Substitutions in a minibinder against an Aha1-like domain

The surface that this binder covers is built from loops, parts of helices and a little strand. It offers aromatic side chains, a glycine-containing loop and several acidic residues. It belongs to a Bacteroidota protein, the Activator of Hsp90 ATPase homologue 1/2-like C-terminal domain-containing protein, and the 76-residue binder meets it with two helices.

Target sequence: MVMNFSVSETFPASSQDIYNAWLDGASHSLMTGSNATAGNNVGDSFTSFDEYAWGKNLELVPNEKIVQSWRTTEFSDKEEDSIIEVLFEENGEFTKVIINHSKLPPHGNTYNQGWIDYYFEPMQDYFKLKKP

Starting binder: DVEEEEEYVDAVEAQFKKFFKTYRDFFIAYFQSSSKERKKYSKEYEALSKAFKKFFALVVKLKMRLRALKALAKAQ

This is the structural model for those sequences.
């Protein structure tokens, strides 16, 4: 059984700033408040939330789209990686970040709130502090 | 039962989220500090990081146990 969902939030930052932060380990770590590693090329591996989640970059469209395989320690060996698609819709001083999460295992509905609590909430704090 | 276990797991995660908010503030301050300051507080960081990992691992374990319990209840 495969599950999908979409979550989004708007941030006071450019699409470029958020895109670059997502794909840079140091910036990603500060943005979420936990250890992350990343790379900015297709095929590069990433980790997030102190190695709780990990995957690889599958498709990158600068400042517009990031597609990554995604799994956590809660995935069994029999479960294939899920897919996240991170989209950036810039409008003035704000960017809407949309996360489309697909190919989730049957229990993947809990990641919906996880994106809100562990990504969007810290990201709001991070980008508000960087606002001039 | 399943409902009671779910309430317990939710309560534990709520406590983790409170801890995480405080941990996150420390994490950001620590990694934005100079190398001199990071050296000074590295043992505190290591202790907090270890606590963070253990607490989150507990939350994950409880969620996985709840998931297994729900599956068994459905099979009945």
């Amino acid at each position: 059984m495969v599950m999908n969902f979409s979550v989004s939030e708007t941030f006071p930052a450019s699409s470029q700033d958020i895109y670059n932060a997502w794909l840079d380990g140091a910036s990603h770590s500060l943005m979420t408040g936990s250890n992350a590693t990343a790379g900015n090329n297709v095929g590069d591996s990433f980790t997030s939330f102190d190695e709780y989640a990990w995957g690889k970059n599958l498709e990158l469209v600068p400042n517009e789209k990031i597609v990554q395989s995604w799994r956590t320690t809660e995935f069994s060996d029999k479960e294939e990686d899920s897919i996240i698609e991170v989209l950036f819709e810039e409008n003035g001083e704000f960017t809407k970040v949309i996360i489309n999460h697909s190919k989730l295992p049957p229990h993947g509905n809990t990641y919906n709130q996880g994106w809100i609590d562990y990504y969007f909430e810290p990201m709001q704090d991070y980008f508000k502090l960087k606002k001039p | 039962d399943v409902e009671e276990e779910e309430e317990y797991v939710d309560a534990v995660e709520a406590q983790f989220k409170k801890f995480f908010k405080t941990y996150r503030d420390f994490f950001i301050a620590y990694f934005q500090s100079s190398s001199k300051e990071r050296k000074k507080y590295s043992k505190e960081y290591e202790a907090l990081s270890k606590a963070f990992k253990k607490f989150f691992a507990l939350v994950v374990k409880l969620k996985m146990r709840l998931r297994a319990l729900k599956a068994l209840a459905k099979a009945q």

All structures and binding effects described here are computed predictions, and none is an experimental measurement.

At the start, the binder's first helix lays F16 and F20 against target F49 and Y118, and F27 across target S29 and the G33–N35 loop. Binder K17 and R24 form salt bridges with target D117 and D125. The second helix covers target F49, D50, Y52 and E74. Each mutant is made from, and compared with, the best design so far, called the working design.

In Q32L+K63R, predicted binding is improved. Binder K63 only grazes target E74, whereas arginine, with its broad guanidinium group, forms a salt bridge to E74 and a hydrogen bond to target Y52. Binder L32 meets target L30 as the glutamine did, now with a wholly nonpolar side chain, and nearby binder I28 and F31 gain packing. Either substitution could be responsible, and both enter the working design.

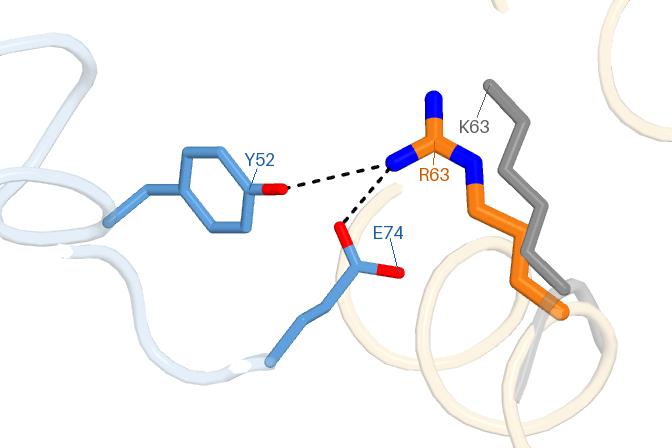
K63R beside target Y52 and E74, with the old side chain gray, the new one orange and target residues blue. The close-ups each come from a single predicted structure, whose polar contacts are dashed; the text counts only contacts that most of the models share.

F27H+F56S is predicted to be tolerated. Histidine keeps the phenylalanine's contacts with the target's G33–N35 loop but loses S29, while serine gives up the packing against target F49 and Y52. Binder Y23 gains contacts with target S34 and D50, which may offset these losses and others at target Y118 and L30. The working design stays as it is.

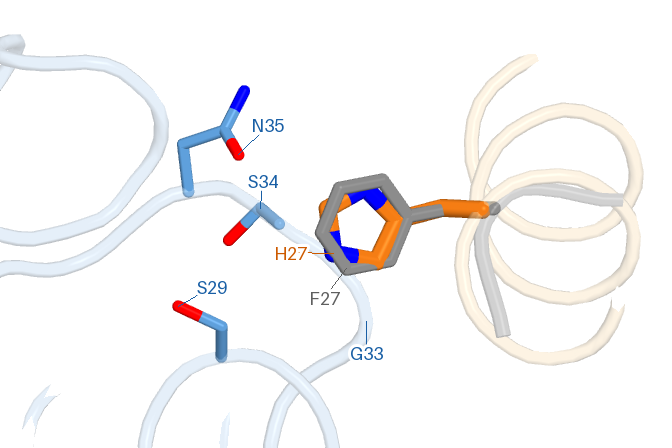
F27H with target S29, G33, S34 and N35.

With F31R+V60F, predicted affinity falls. Binder position 31 trades packing against target A26 and L30 for hydrogen bonds to S29 and N35. The larger ring at position 60 keeps target E74 but leaves Y52 for Y111, and binder F16 loses target F49. The new hydrogen bonds apparently do not repay the disturbed packing, though neither substitution can be blamed alone. The pair is dropped.

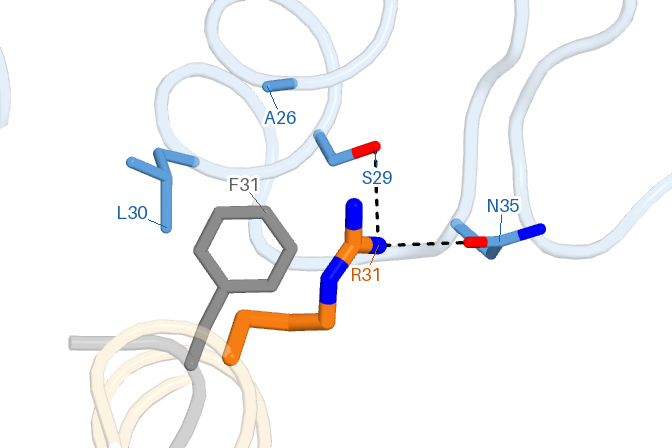
F31R with target A26, S29, L30 and N35.

Y23K+R63I is predicted to be severely damaging and is discarded. The mutant cannot be placed reliably on the target, so its contacts are unknown. Isoleucine cannot supply arginine's polar bonds to target Y52 and E74, which is one plausible cause. Binder Y23 only skims target G33 and D50, but replacing its ring with a charge may also matter.

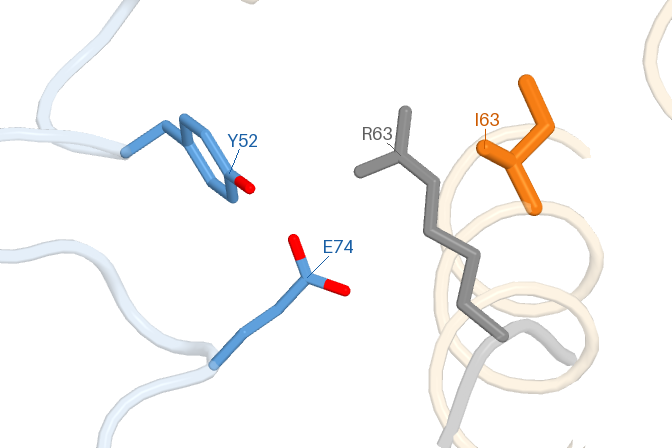
R63I laid onto the earlier design's pose, with target Y52 and E74.

Y23H leaves predicted binding essentially unchanged. Histidine makes a hydrogen bond to the backbone of target G33, where tyrosine made only a glancing contact, but binder I28 loses its packing on that same glycine. The exchange seems to be even, and Y23 stays.

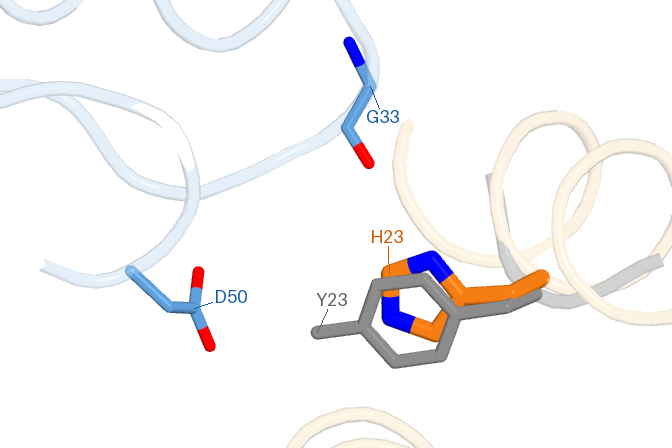
Y23H with target G33 and D50.

Predicted affinity rises with F56L. Leucine, on the second helix, touches target F49 and Y52 just as phenylalanine did. Elsewhere, binder Y23 gains packing against target S34, and binder E13 loses its hydrogen bond to target Y118. A smaller nonpolar side chain may let the helices settle more comfortably, although the contacts do not establish this. The gain belongs to this one substitution, which joins the working design.

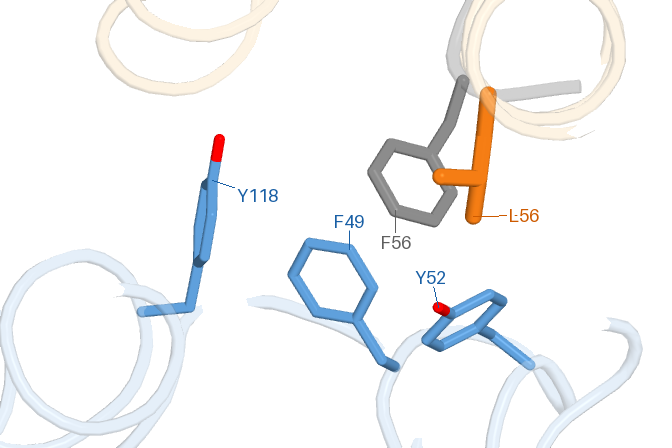
F56L with target F49, Y52 and Y118.

For E13D, predicted binding is about the same. In the working design, this first-helix glutamate no longer has a stable partner, and the shorter aspartate merely brushes target Y118. Binder K17 gains a salt bridge to target E121 and binder F20 reaches target G33, without evident benefit. E13 is retained.

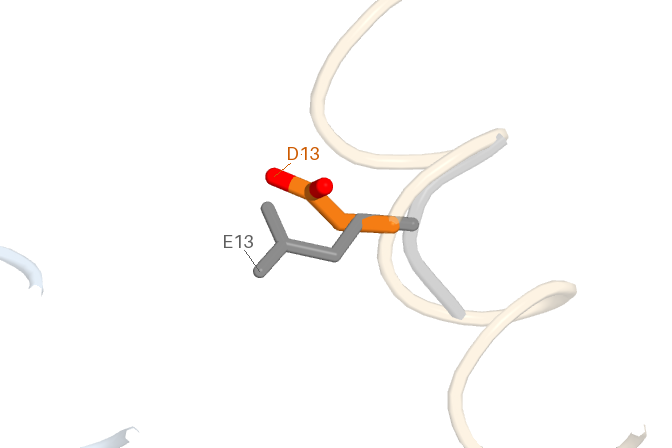
E13D, with no target residue near enough to draw.

F31K+M64L is predicted to be advantageous. Leucine rests against target E74, which methionine hardly reached, and binder R67 exchanges its salt bridge with E74 for a hydrogen bond to that residue's backbone. Lysine surrenders the ring's packing on target A26, S29 and L30, making only faint contact with L30 and N35. Binder F52 gains target S34, while binder F16 and L56 lose target F49. A closer fit around E74 could explain the gain, but the two effects cannot be separated. Both substitutions are carried forward.

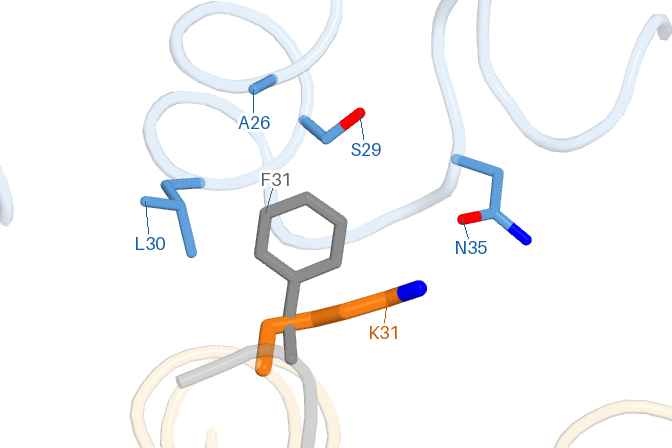
F31K with target A26, S29, L30 and N35.

In Y23N+R24P, predicted affinity decreases sharply. Binder R24 had packed against target G33 and P122 and paired with D125. Proline does none of this and only grazes target T37, with the binder now sitting differently. Asparagine also loses the tyrosine's contact with target S34. Because proline lacks a backbone amide hydrogen, it may distort the first helix as well. Neither substitution is kept.

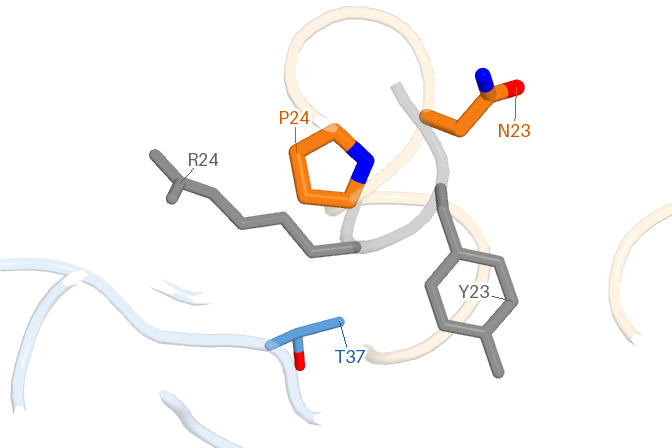
Y23N+R24P with target T37, the old binder laid onto the new pose.

Predicted binding is greatly reduced by I28V+S49V, and the mutant is set aside. No dependable bound arrangement emerges. Binder I28 had rested on target G33, and valine is one carbon shorter; binder S49 had no lasting target contact. Valine might fit poorly at either site, but the known contacts do not explain so large a loss.

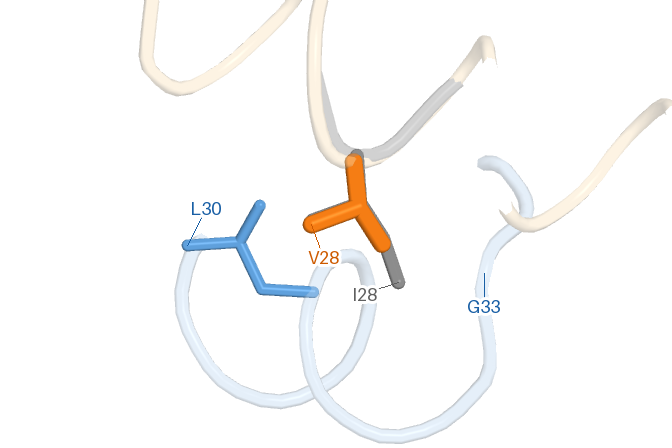
I28V laid onto the earlier design's pose, with target L30 and G33.

S33A+A57G has little effect on predicted affinity. Binder position 33 lies in a loop and position 57 in the second helix, and neither engages the target steadily before or after. Glycine usually weakens a helix, but no net cost is apparent here. The working design is unaltered.

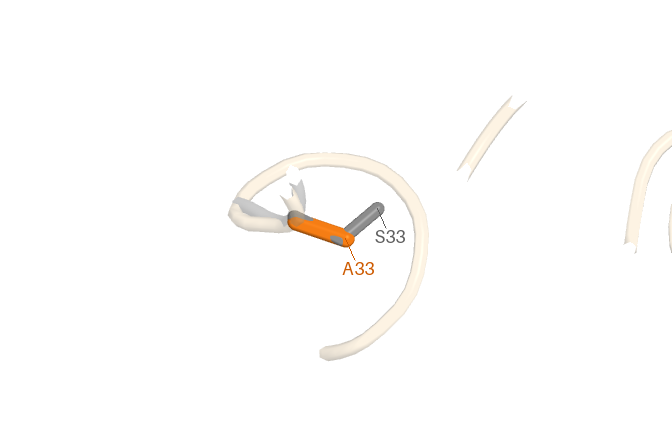
S33A, with no target residue close enough to show.

The mutant Y8L+L62S is predicted to be tolerated. These positions, one on each helix, lack persistent target contacts with either the old or the new side chains, which probably explains the result. The pair offers no advantage and is not adopted.

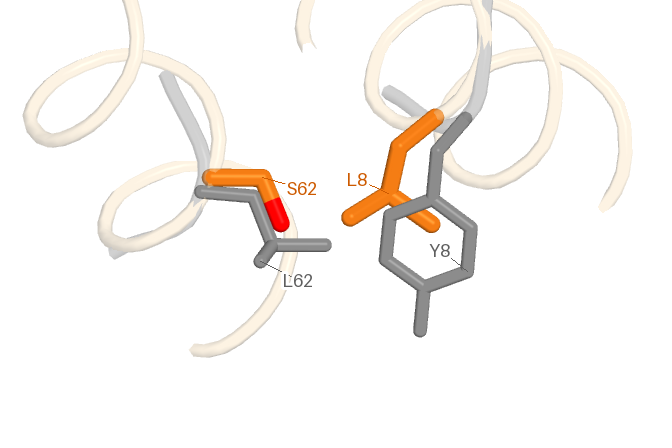
Y8L+L62S, with no target residue within drawing range.

With E5Q+A11E, predicted affinity holds level. The pair in effect moves a negative charge along the start of the first helix, between sites with no stable target partner. Binder R63 loses its hydrogen bond to target Y52, suggesting that this bond alone is not essential. The working design remains the same.

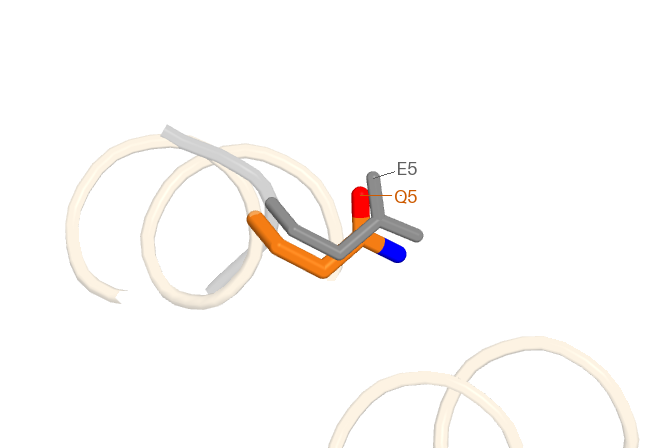
E5Q, with no target residue near enough to appear.

F16N+L56M is predicted to be strongly damaging. Asparagine replaces the ring's packing against target Y118 with a hydrogen bond, while methionine keeps leucine's contact with target Y52. Binder F52 loses target S34, and binder R63 loses its bond to Y52. Since position 56 has accepted quite different side chains, losing the nonpolar bulk of F16 is the likelier cause, though it is not tested alone. The mutant is rejected.

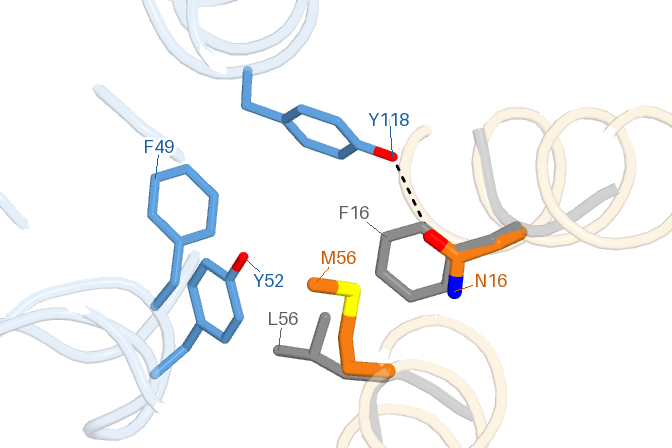
F16N+L56M with target F49, Y52 and Y118.

After L48A+K70E, predicted binding is effectively unchanged. One second-helix side chain shrinks and another reverses its charge, but neither position holds a contact with the target in either form. These substitutions are left behind.

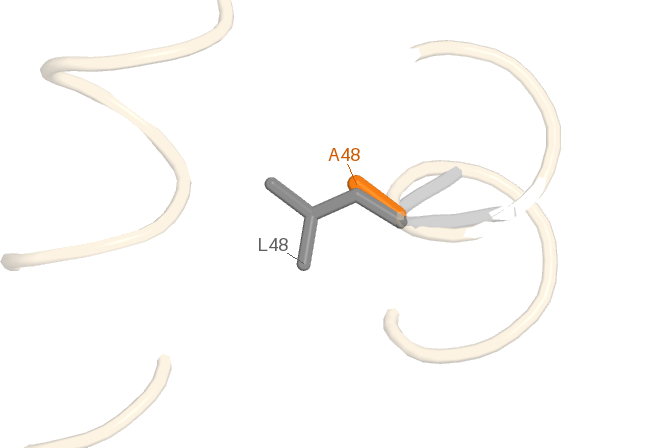
L48A, with no target residue close enough to draw.

Predicted affinity falls with R63Y+L64I. Tyrosine loses arginine's bonds to target Y52 and E74, and isoleucine loses leucine's packing on E74. The binder adopts another orientation, with Y63 against target L30, Y126 and L129. This suggests that the original pair helps to position the second helix, so R63 and L64 are retained.

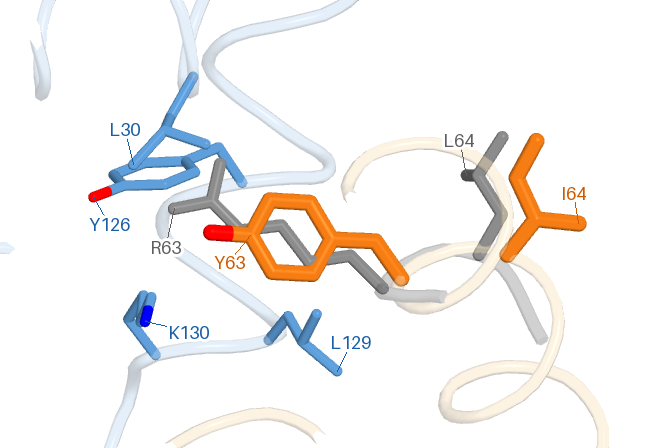
R63Y+L64I with target L30, Y126, L129 and K130, the old binder laid onto the new pose.

The best design overall is therefore F31K+Q32L+F56L+K63R+M64L. Its predicted binding is greatly improved over that of the starting binder, and its interface is modelled with confidence.

Final binder: DVEEEEEYVDAVEAQFKKFFKTYRDFFIAYKLSSSKERKKYSKEYEALSKAFKKFLALVVKLRLRLRALKALAKAQ

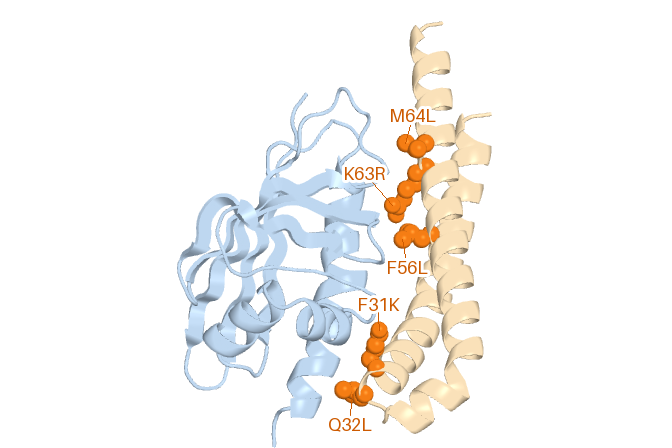
The whole final complex, with the target pale blue, the binder pale orange and the side chains that differ from the start as orange spheres.

On the binder's first helix, the predictions favor nonpolar packing supported by positive charges. Aromatic F16 and F20 cover target Y118, with F20 also on F49. Binder Y23, F27 and I28 line the target's G33–N35 loop, and binder L32 meets target L30; histidine appears tolerable at 23 and 27. Binder K17 and R24 complement target D117 and D125. Some of these assignments, including K17 and F20, rest on modelled contacts alone.

On the second helix, the favored design keeps F52 against target S34 and F49, and K53 against target D50, neither tested by substitution. Leucine is preferred to phenylalanine at 56, beside target Y52. Around target E74, the predictions favor the modest nonpolar side chains of V60 and L64 together with arginine at 63, while binder R67 bonds to the E74 backbone and to target H107.

The changes to avoid, each inferred from a double mutant, are a small polar residue at binder position 16, proline at 24, valines at 28 and 49 together, a bulky ring at 60 alongside arginine at 31, and loss of the arginine at 63. Substitutions away from the interface mostly bring no predicted gain, and a new hydrogen bond does not reliably make up for lost packing.